Editing an antibody Fv against a Micrococcales divalent cation tolerance protein

A tryptophan on a strand, with acidic side chains nearby, marked the binding site on the target, a divalent cation tolerance protein from Micrococcales. All structures and outcomes here were computed, not measured by experiment.

Target sequence: MSAPVPGHDLLEVRISAPAEHAQRLARLLVEERLAACAQVLPNMTSTFRWDGQVATELEQLILAKTHRSRFAAILERVGAEHPYDVPEILAVPIVDVSESYAAWLATEVGAATDPTDPTDTRDTTGRGDT

Starting design: VH: QVQLQESGPGLVKPSETLSLTCTVSGFSAKNRFVHWVRQAPGKGLEWLGVIKSGGRTKYNTPFTSRLTISVDTSKNQFSLKLSSVTAADTAVYYCARFYRAHIDHWGQGTLVTVSS VL: EIVLTQSPDFQSVTPKEKVTITCRASQSVDSSVHWYQQKPDQSPKLLIKHTSQLLSGIPSRFSGSGSGTDFTLTINSLEAEDAATYYCQQSYSTLITFGQGTKLEIK

Backbone model:
Amino acid sequence: MSAPVPGHDLLEVRISAPAEHAQRLARLLVEERLAACAQVLPNMTSTFRWDGQVATELEQLILAKTHRSRFAAILERVGAEHPYDVPEILAVPIVDVSESYAAWLATEVGAATDPTDPTDTRDTTGRGDT
Amino acid sequence: QVQLQESGPGLVKPSETLSLTCTVSGFSAKNRFVHWVRQAPGKGLEWLGVIKSGGRTKYNTPFTSRLTISVDTSKNQFSLKLSSVTAADTAVYYCARFYRAHIDHWGQGTLVTVSS
Amino acid sequence: EIVLTQSPDFQSVTPKEKVTITCRASQSVDSSVHWYQQKPDQSPKLLIKHTSQLLSGIPSRFSGSGSGTDFTLTINSLEAEDAATYYCQQSYSTLITFGQGTKLEIK
């Protein structure tokens, strides 16, 4: 069982999108290593003010696990591919995380692990394993 | 209360640059954007392009070499320039605001005639 | 580029008739099709968003259906005021395209 460690620059990025785009954007984020994981929550109802009126829309929510160093690239890439002119793209800090999940996340997006971690041996982790 | 108003010269000579301004009110050009659409007399709607957040532009393929869309957020204005015009560029030009995936407000349109 | 082809280009219609206009996409656009009405000398007006969602204030005689590549706008008892040109628009791509239009006139 992995011990908890501080999130140290890990983010959950939240992106709202119409249903026909949410899975595609989630796949893009993972394929391009902008996120280690991207979860899609269906059937979200968004309530907001538009032109002085309260509007309600069905959308989906993407929850992407990533490193702070990737956020600018996420903004650029998702902004280019999102159907909205002003998409909701925001980040929430991860305050605590299991050590093995943090190490996996950082590896998948190409970010440095906590320099105080005595087990930071990325190049010796047996990438040639079966 | 949302208004979009196109303005510019109604007549442009061939080979010159067509320049239009869209002045918006009821929202800020800092966080809401307009698309440009034109309609030649008796013809259909043709999407031209948009400038989005971060200054990102997207232009319809036939116009990529001739079209420039910009924004002046301090004046709440969007601008369109179309260079090297011909008679085929004669049209009513609209600016239009998108709500998510569709247009929720259209300007009144302004006719631009390309003629010598 | 996603091409939208409407049918018919023109139709002369009688009041109270059911009128059907089609929009075919050159590739799947899921449900990302929207319909506009344009009366002479006016800017277009949105009628239906996302294939079938009627805007507030639009008469219930208007309806939309379809998915993928084939979409339909239906006027289920035409009124004289419905004489206009109708356009479909897709938003599946960030490169927005419109159909060529369908003009309805009253006989």
């Amino acid at each position: 069982m992995s011990a908890p460690v501080p999130g140290h620059d890990l983010l959950e990025v939240r992106i709202s999108a119409p249903a026909e785009h949410a899975q595609r954007l989630a796949r893009l984020l993972v394929e391009e290593r902008l996120a280690a994981c991207a979860q899609v929550l269906p059937n979200m109802t968004s309530t907001f003010r538009w032109d002085g009126q309260v509007a309600t829309e069905l959308e989906q929510l993407i929850l992407a696990k990533t490193h702070r160093s990737r956020f600018a690239a996420i903004l650029e890439r998702v902004g280019a591919e999102h159907p909205y002119d002003v998409p909701e793209i925001l980040a929430v800090p991860i305050v605590d995380v299991s050590e093995s999940y943090a190490a996996w996340l950082a590896t998948e997006v190409g970010a440095a692990t906590d320099p105080t971690d005595p087990t930071d041996t990325r190049d010796t982790t047996g990438r040639g394993d079966t | 209360q949302v208004q979009l108003q196109e303005s510019g010269p109604g007549l442009v000579k061939p080979s010159e640059t067509l320049s239009l301004t869209c002045t918006v009110s009821g929202f800020s050009a800092k966080n809401r954007f307009v698309h440009w659409v034109r309609q030649a007399p008796g013809k259909g709607l043709e999407w031209l392009g948009v400038i989005k957040s971060g200054g990102r532009t997207k232009y319809n393929t036939p116009f990529t070499s001739r079209l420039t869309i910009s924004v002046d957020t301090s004046k709440n204005q969007f601008s369109l320039k179309l260079s090297s015009v011909t008679a085929a560029d004669t049209a009513v030009y609209y600016c239009a605001r998108f709500y998510r995936a569709h247009i929720d407000h259209w300007g009144q349109g302004t006719l631009v005639t390309v003629s010598s | 580029e996603i091409v939208l082809t409407q049918s018919p280009d023109f139709q002369s219609v009688t009041p109270k008739e059911k009128v059907t206009i089609t929009c075919r996409a050159s590739q799947s656009v899921d449900s990302s099709v929207h319909w506009y009405q344009q009366k002479p000398d006016q800017s277009p007006k949105l009628l239906i968003k996302h294939t079938s969602q009627l805007l507030s204030g639009i008469p219930s005689r208007f309806s939309g259906s379809g998915s993928g590549t084939d979409f339909t706008l239906t006027i289920n008892s035409l009124e004289a005021e419905d004489a206009a040109t109708y356009y479909c628009q897709q938003s599946y791509s960030t490169l927005i395209t419109f159909g060529q239009g369908t003009k309805l006139e009253i006989k």

Numbering ran sequentially along each chain, without an antibody scheme. Residues not assigned to the heavy or light chain are the target's.

1. Heavy-chain arginine 32 went to phenylalanine, histidine 35 to lysine, serine 53 to histidine and arginine 56 to isoleucine. The first arginine had touched Trp50, the histidine and serine Asp85, and the second arginine Glu76, Gly79 and Ala80. With these edits, predicted binding went down. No reliable pose emerged to explain why.

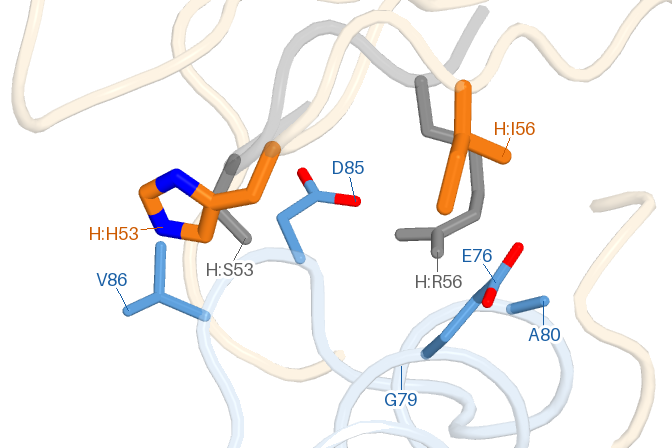
Heavy-chain arginine 56 to isoleucine and serine 53 to histidine near Glu76 and Asp85, with old side chains gray, new ones orange and target residues blue. Each close-up shows one of several predicted models, with close polar atoms joined by dashes; a bond that most other predictions lack is treated as absent in the text.

2. Heavy-chain arginine 97 went to phenylalanine and arginine 100 to threonine. The former had lain against Trp50 and paired with Asp51; the latter had paired with Glu59 and touched Phe48, Glu57 and Tyr84. Against the best design so far, modelled binding was judged far worse. The pose was uncertain, but removing positive charges from an acidic surface probably hurt.

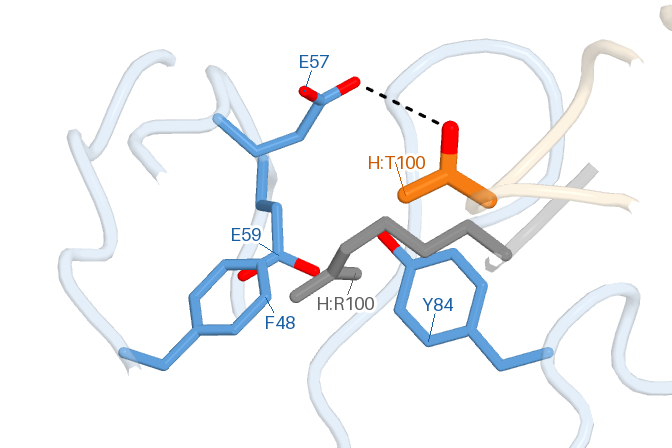
Heavy-chain arginine 100 to threonine, with Phe48, Glu57, Glu59 and Tyr84.

3. Heavy-chain tyrosine 99 went to aspartate and light-chain leucine 55 to methionine. Only the tyrosine had made steady contact, resting against Phe48 and Trp50 and hydrogen-bonding to Glu57. The predicted grip loosened sharply, leaving no dependable pose. Aspartate likely sacrificed aromatic packing while bringing a negative charge toward Glu57.

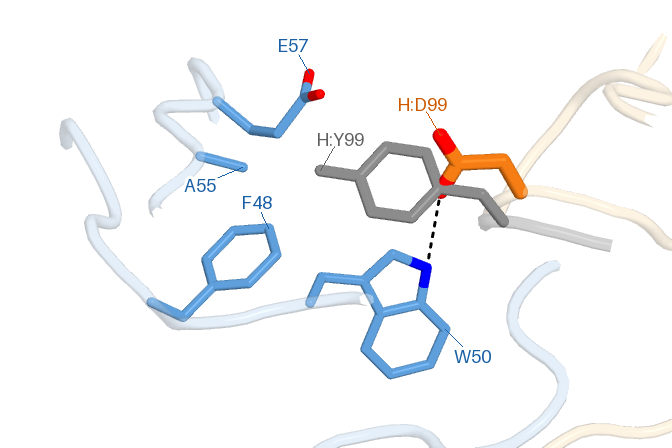
Heavy-chain tyrosine 99 to aspartate, with Phe48, Trp50 and Glu57.

4. Heavy-chain asparagine 31 went to aspartate, arginine 97 to glycine and tyrosine 99 to tryptophan, with light-chain tyrosine 92 to arginine. Heavy-chain Arg97 and Tyr99 had both contacted Trp50; the others had grazed Val86 and His21. Computed binding fell steeply. The placement was unresolved, though disturbed packing around Trp50 was a plausible cause.

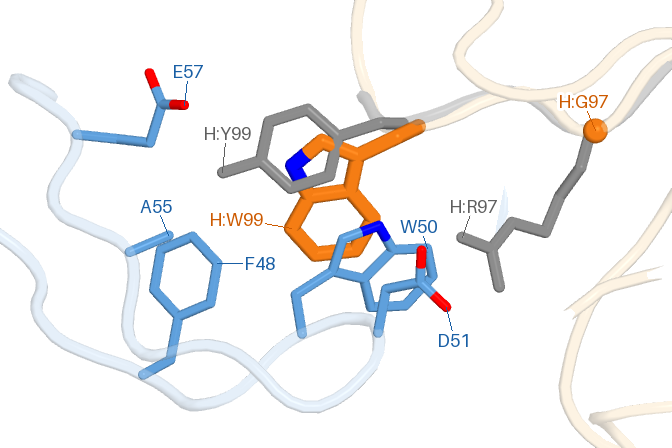
Heavy-chain tyrosine 99 to tryptophan and arginine 97 to glycine, with Trp50 and Asp51.

5. Heavy-chain phenylalanine 33, which lay against Asp85 and Val86, went to serine, and light-chain serine 32, hydrogen-bonded to Glu20, to alanine. Predicted binding was judged about equivalent, and neither edit was kept. The new serine hydrogen-bonded to Asp85 and the alanine touched Glu20, but losses elsewhere, including heavy-chain His35's bond to Asp85, perhaps offset this.

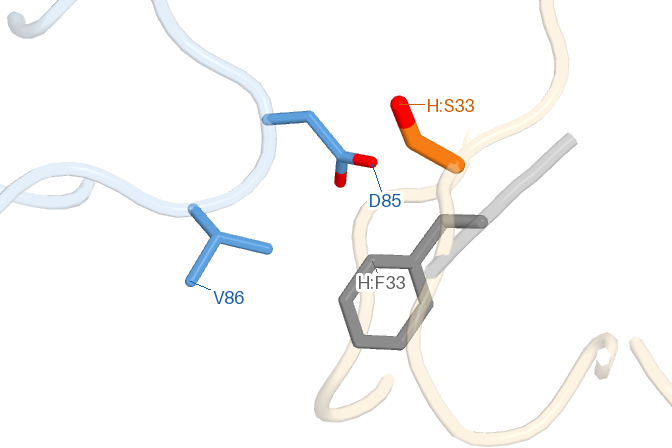
Heavy-chain phenylalanine 33 to serine, with Asp85 and Val86.

6. Heavy-chain arginine 32 went to leucine, histidine 35 to asparagine and arginine 100 to asparagine, with light-chain threonine 94 to histidine. Their respective partners had included Trp50, Asp85, Glu59 and, faintly, Glu81. The modelled grip loosened greatly. No trustworthy pose remained; losing the Glu59 salt bridge may have contributed.

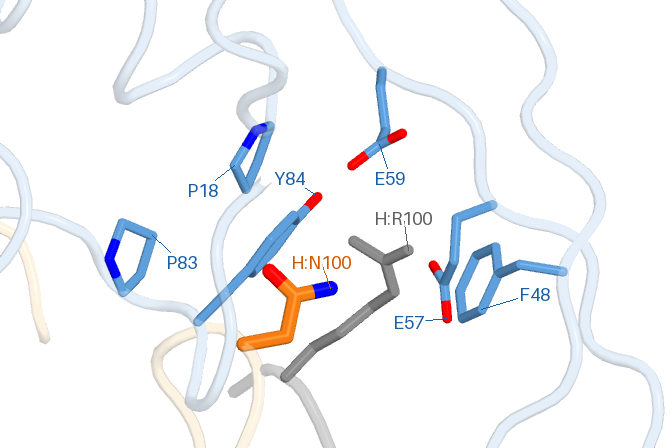
Heavy-chain arginine 100 to asparagine, with Phe48, Glu59 and Tyr84.

7. Heavy-chain asparagine 31 went to tryptophan, arginine 97 to isoleucine, tyrosine 99 to phenylalanine and histidine 105 to asparagine. The arginine and tyrosine had bonded to Asp51 and Glu57; the others had brushed Val86 and Asp51. With these edits, predicted binding dropped. Without a settled pose, the missing charge and hydroxyl were only suspects.

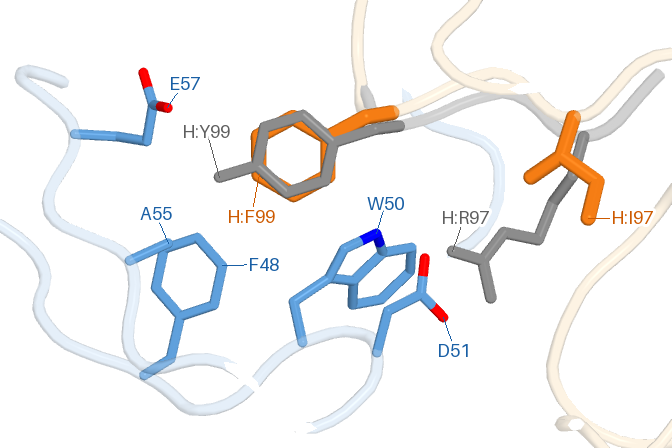
Heavy-chain tyrosine 99 to phenylalanine and arginine 97 to isoleucine, with Trp50, Asp51 and Glu57.

8. Heavy-chain valine 34 went to isoleucine, arginine 56 to tyrosine and tyrosine 99 to glutamate, with light-chain serine 32 to glutamate. The valine had lacked steady contact; the others had bonded to Glu76, Glu57 and Glu20, respectively. Computed binding was judged far worse. The pose was unreliable, but new acids facing target acids suggested repulsion.

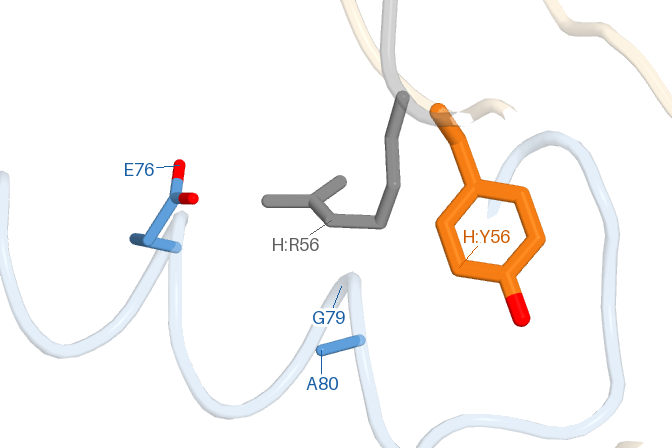
Heavy-chain arginine 56 to tyrosine, laid onto the earlier pose, with Glu76 and Ala80.

9. Heavy-chain phenylalanine 33 went to tyrosine, arginine 56 to tyrosine and tyrosine 99 to aspartate, with light-chain serine 91 to phenylalanine. Their respective contacts had included Asp85, Glu76, Trp50 and, marginally, His21. The predicted grip slackened severely. No clear pose emerged, and the aspartate shared with trial 3 again seemed a likely contributor.

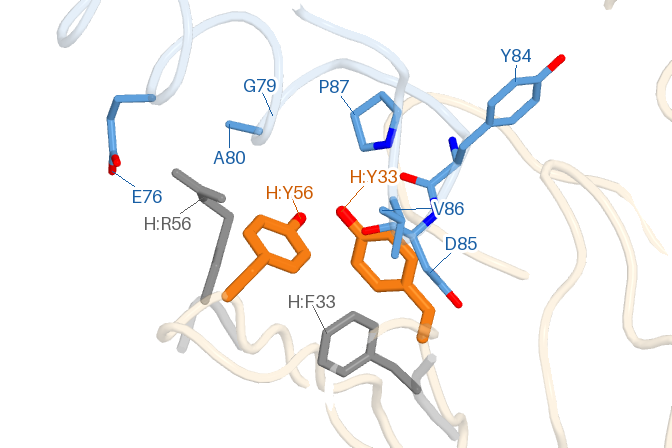
Heavy-chain arginine 56 and phenylalanine 33 to tyrosine, laid onto the earlier pose, with Glu76 and Asp85.

10. Heavy-chain phenylalanine 98 went to asparagine and light-chain serine 91 to aspartate. The phenylalanine had skimmed Trp50 and Asp85, the serine His21 and Pro83. Predicted binding went up, and both edits were carried forward. The asparagine hydrogen-bonded to Asp85 and the Pro83 backbone, while the aspartate's backbone bonded to His21. These bonds apparently outweighed lost contacts and the aspartate's closeness to Glu20.

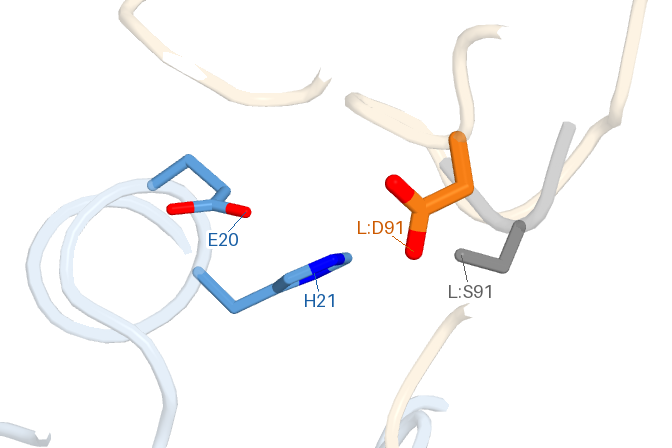
Light-chain serine 91 to aspartate, with Glu20 and His21.

11. Heavy-chain arginine 32 went to histidine, phenylalanine 33 to asparagine and arginine 56 to asparagine, with light-chain serine 32 to alanine. The arginines had paired with Asp51, Asp85 and Glu76; the phenylalanine had touched Tyr84 and Asp85, the serine Glu20. Modelled binding was judged comparable to the best design so far, which stayed unchanged. The histidine retained Trp50 and hydrogen-bonded to Asp51, while heavy-chain Asn56 lost steady contact. New bonds to the His82 and Asp85 backbones may have compensated for the missing salt bridges.

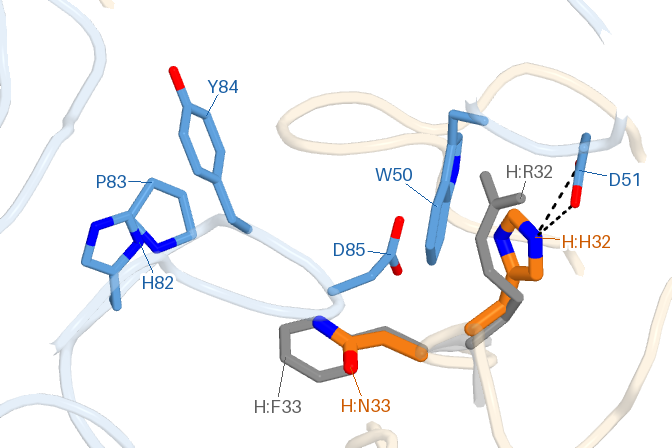
Heavy-chain arginine 32 to histidine and phenylalanine 33 to asparagine, with Trp50, Asp51 and Asp85.

12. Heavy-chain asparagine 31 went to glycine, arginine 32 to phenylalanine and arginine 100 to asparagine, with light-chain aspartate 30 to glutamate. The arginines had paired with Asp51, Asp85 and Glu59; the asparagine had grazed Asp85, and the aspartate had touched Glu20. The computed grip loosened drastically, without a credible pose. Lost charge pairing was again a likely reason.

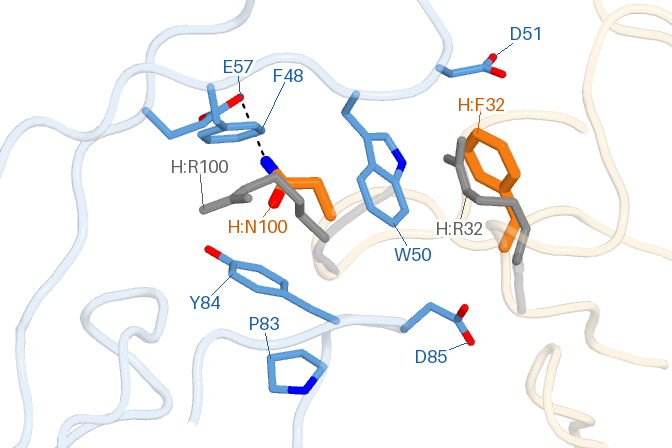
Heavy-chain arginine 100 to asparagine and arginine 32 to phenylalanine, with Phe48, Trp50 and Tyr84.

13. Heavy-chain phenylalanine 33 went to asparagine and alanine 101 to glycine, with light-chain serine 31 to threonine and serine 32 to alanine. The heavy-chain pair had touched Pro83 through Asp85, and the serines had bordered Glu20. Predicted binding rose, and all were kept. The asparagine and glycine hydrogen-bonded to the Tyr84 and Pro83 backbones, and the threonine to Glu20. Because the new asparagine and alanine had appeared in trial 11 without net gain, the glycine or threonine possibly mattered more.

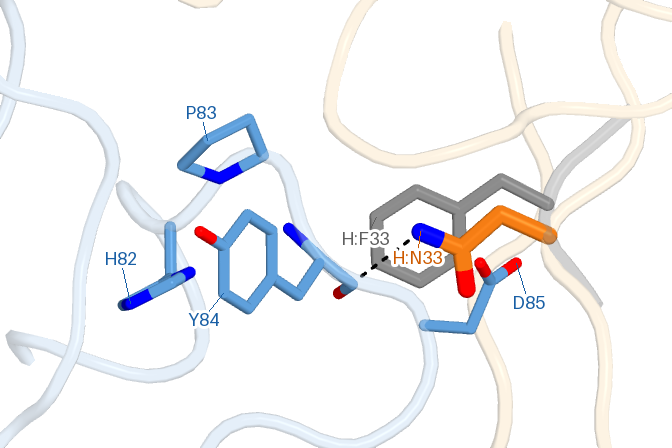
Heavy-chain phenylalanine 33 to asparagine, with Pro83, Tyr84 and Asp85.

14. Heavy-chain lysine 58 went to phenylalanine and histidine 102 to threonine; neither had made steady contact. Modelled binding was judged better, and both edits were retained. The ring settled against Ala80, light-chain Thr94 bonded to that alanine's backbone, and heavy-chain Thr102 found no lasting partner. Covering the small nonpolar side chain plausibly helped, though neither edit was tested alone.

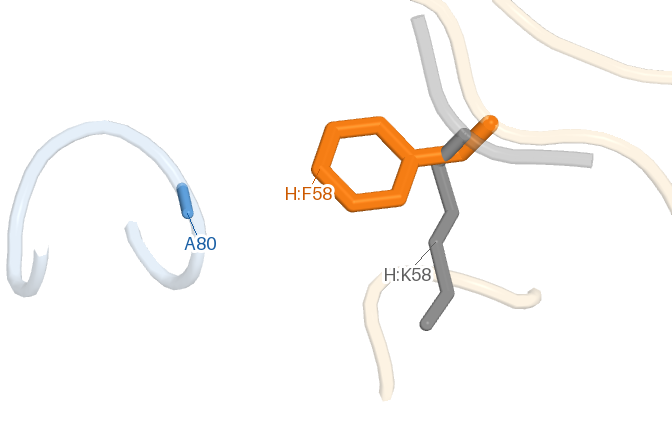
Heavy-chain lysine 58 to phenylalanine, with Ala80.

15. Heavy-chain arginine 32 went to lysine and glycine 101 to phenylalanine, with light-chain aspartate 91 to leucine and tyrosine 92 to serine. The arginine had engaged Trp50, Asp51 and Asp85; the others had hydrogen-bonded to Pro83, His21 and Arg24. The predicted grip loosened greatly. The lysine kept Trp50 and Asp51 but lost Asp85, the phenylalanine met Pro18, the leucine met Pro83, and the serine disengaged. Nonpolar contact apparently could not replace the polar bonds.

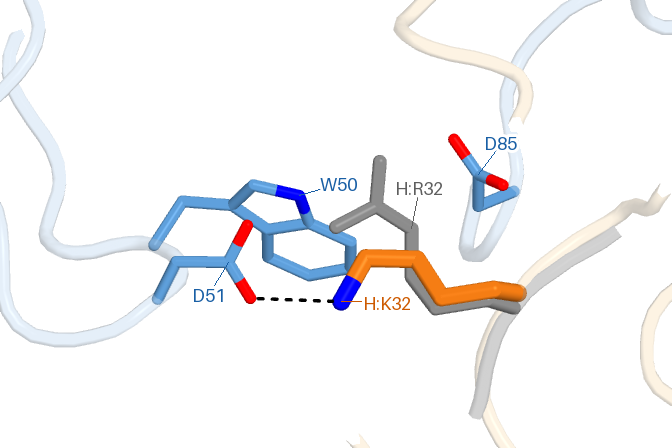
Heavy-chain arginine 32 to lysine, with Trp50, Asp51 and Asp85.

16. Heavy-chain lysine 30 went to alanine, glycine 54 to asparagine and arginine 56 to leucine, with light-chain isoleucine 96 to tryptophan. Only the arginine had made steady contacts, with Glu76 and Ala80. Computed binding went up, and the edits were kept. The asparagine hydrogen-bonded to the Gly79 backbone and the leucine rested on Ala80; the others found no steady partner. A closer fit along this helix perhaps outweighed losing the Glu76 salt bridge.

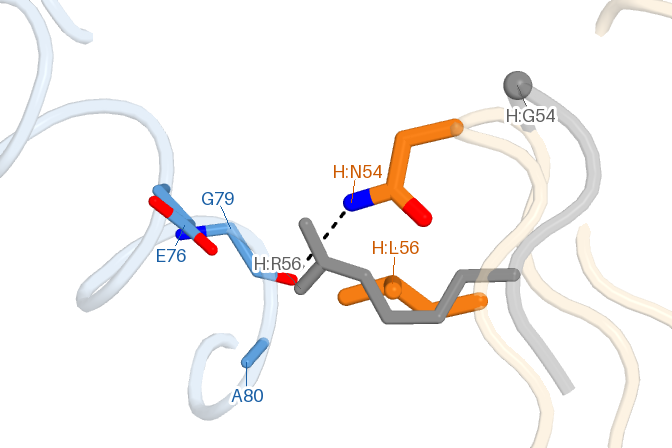
Heavy-chain arginine 56 to leucine and glycine 54 to asparagine, with Glu76, Gly79 and Ala80.

The overall best design combined the edits of trials 10, 13, 14 and 16. Its interface was confidently modelled, and its predicted binding was far better than at the start.

Final design: VH: QVQLQESGPGLVKPSETLSLTCTVSGFSAANRNVHWVRQAPGKGLEWLGVIKSNGLTFYNTPFTSRLTISVDTSKNQFSLKLSSVTAADTAVYYCARNYRGTIDHWGQGTLVTVSS VL: EIVLTQSPDFQSVTPKEKVTITCRASQSVDTAVHWYQQKPDQSPKLLIKHTSQLLSGIPSRFSGSGSGTDFTLTINSLEAEDAATYYCQQDYSTLWTFGQGTKLEIK

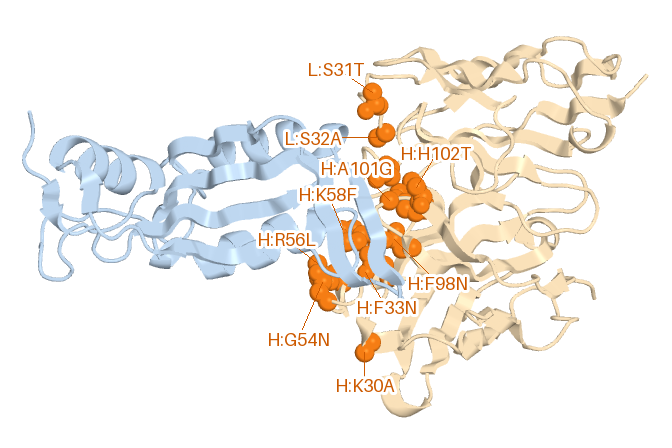
The final complex, with the target pale blue, the binder pale orange and side chains differing from the start as orange spheres.

Since edits always came in groups, the preference at each position remained an inference. The predictions favored heavy-chain arginines at 32, 97 and 100, facing Asp51, Asp85 and Glu59, and aromatic heavy-chain Tyr99 against Trp50. Along the Pro83 to Asp85 loop, they favored small hydrogen-bonding residues: heavy-chain Asn33, Asn98 and Gly101. Around Gly79 and Ala80, they favored polar heavy-chain Asn54 beside nonpolar heavy-chain Leu56 and Phe58, while light-chain Thr31 and Asp91 supplied hydrogen bonds to Glu20 and His21. The Glu76 salt bridge appeared dispensable. The predictions disfavored every variant that replaced heavy-chain Arg97, Tyr99 or Arg100, including those that put an acid in the tyrosine's place, and the one that traded hydrogen bonds to Pro83 and His21 for nonpolar bulk.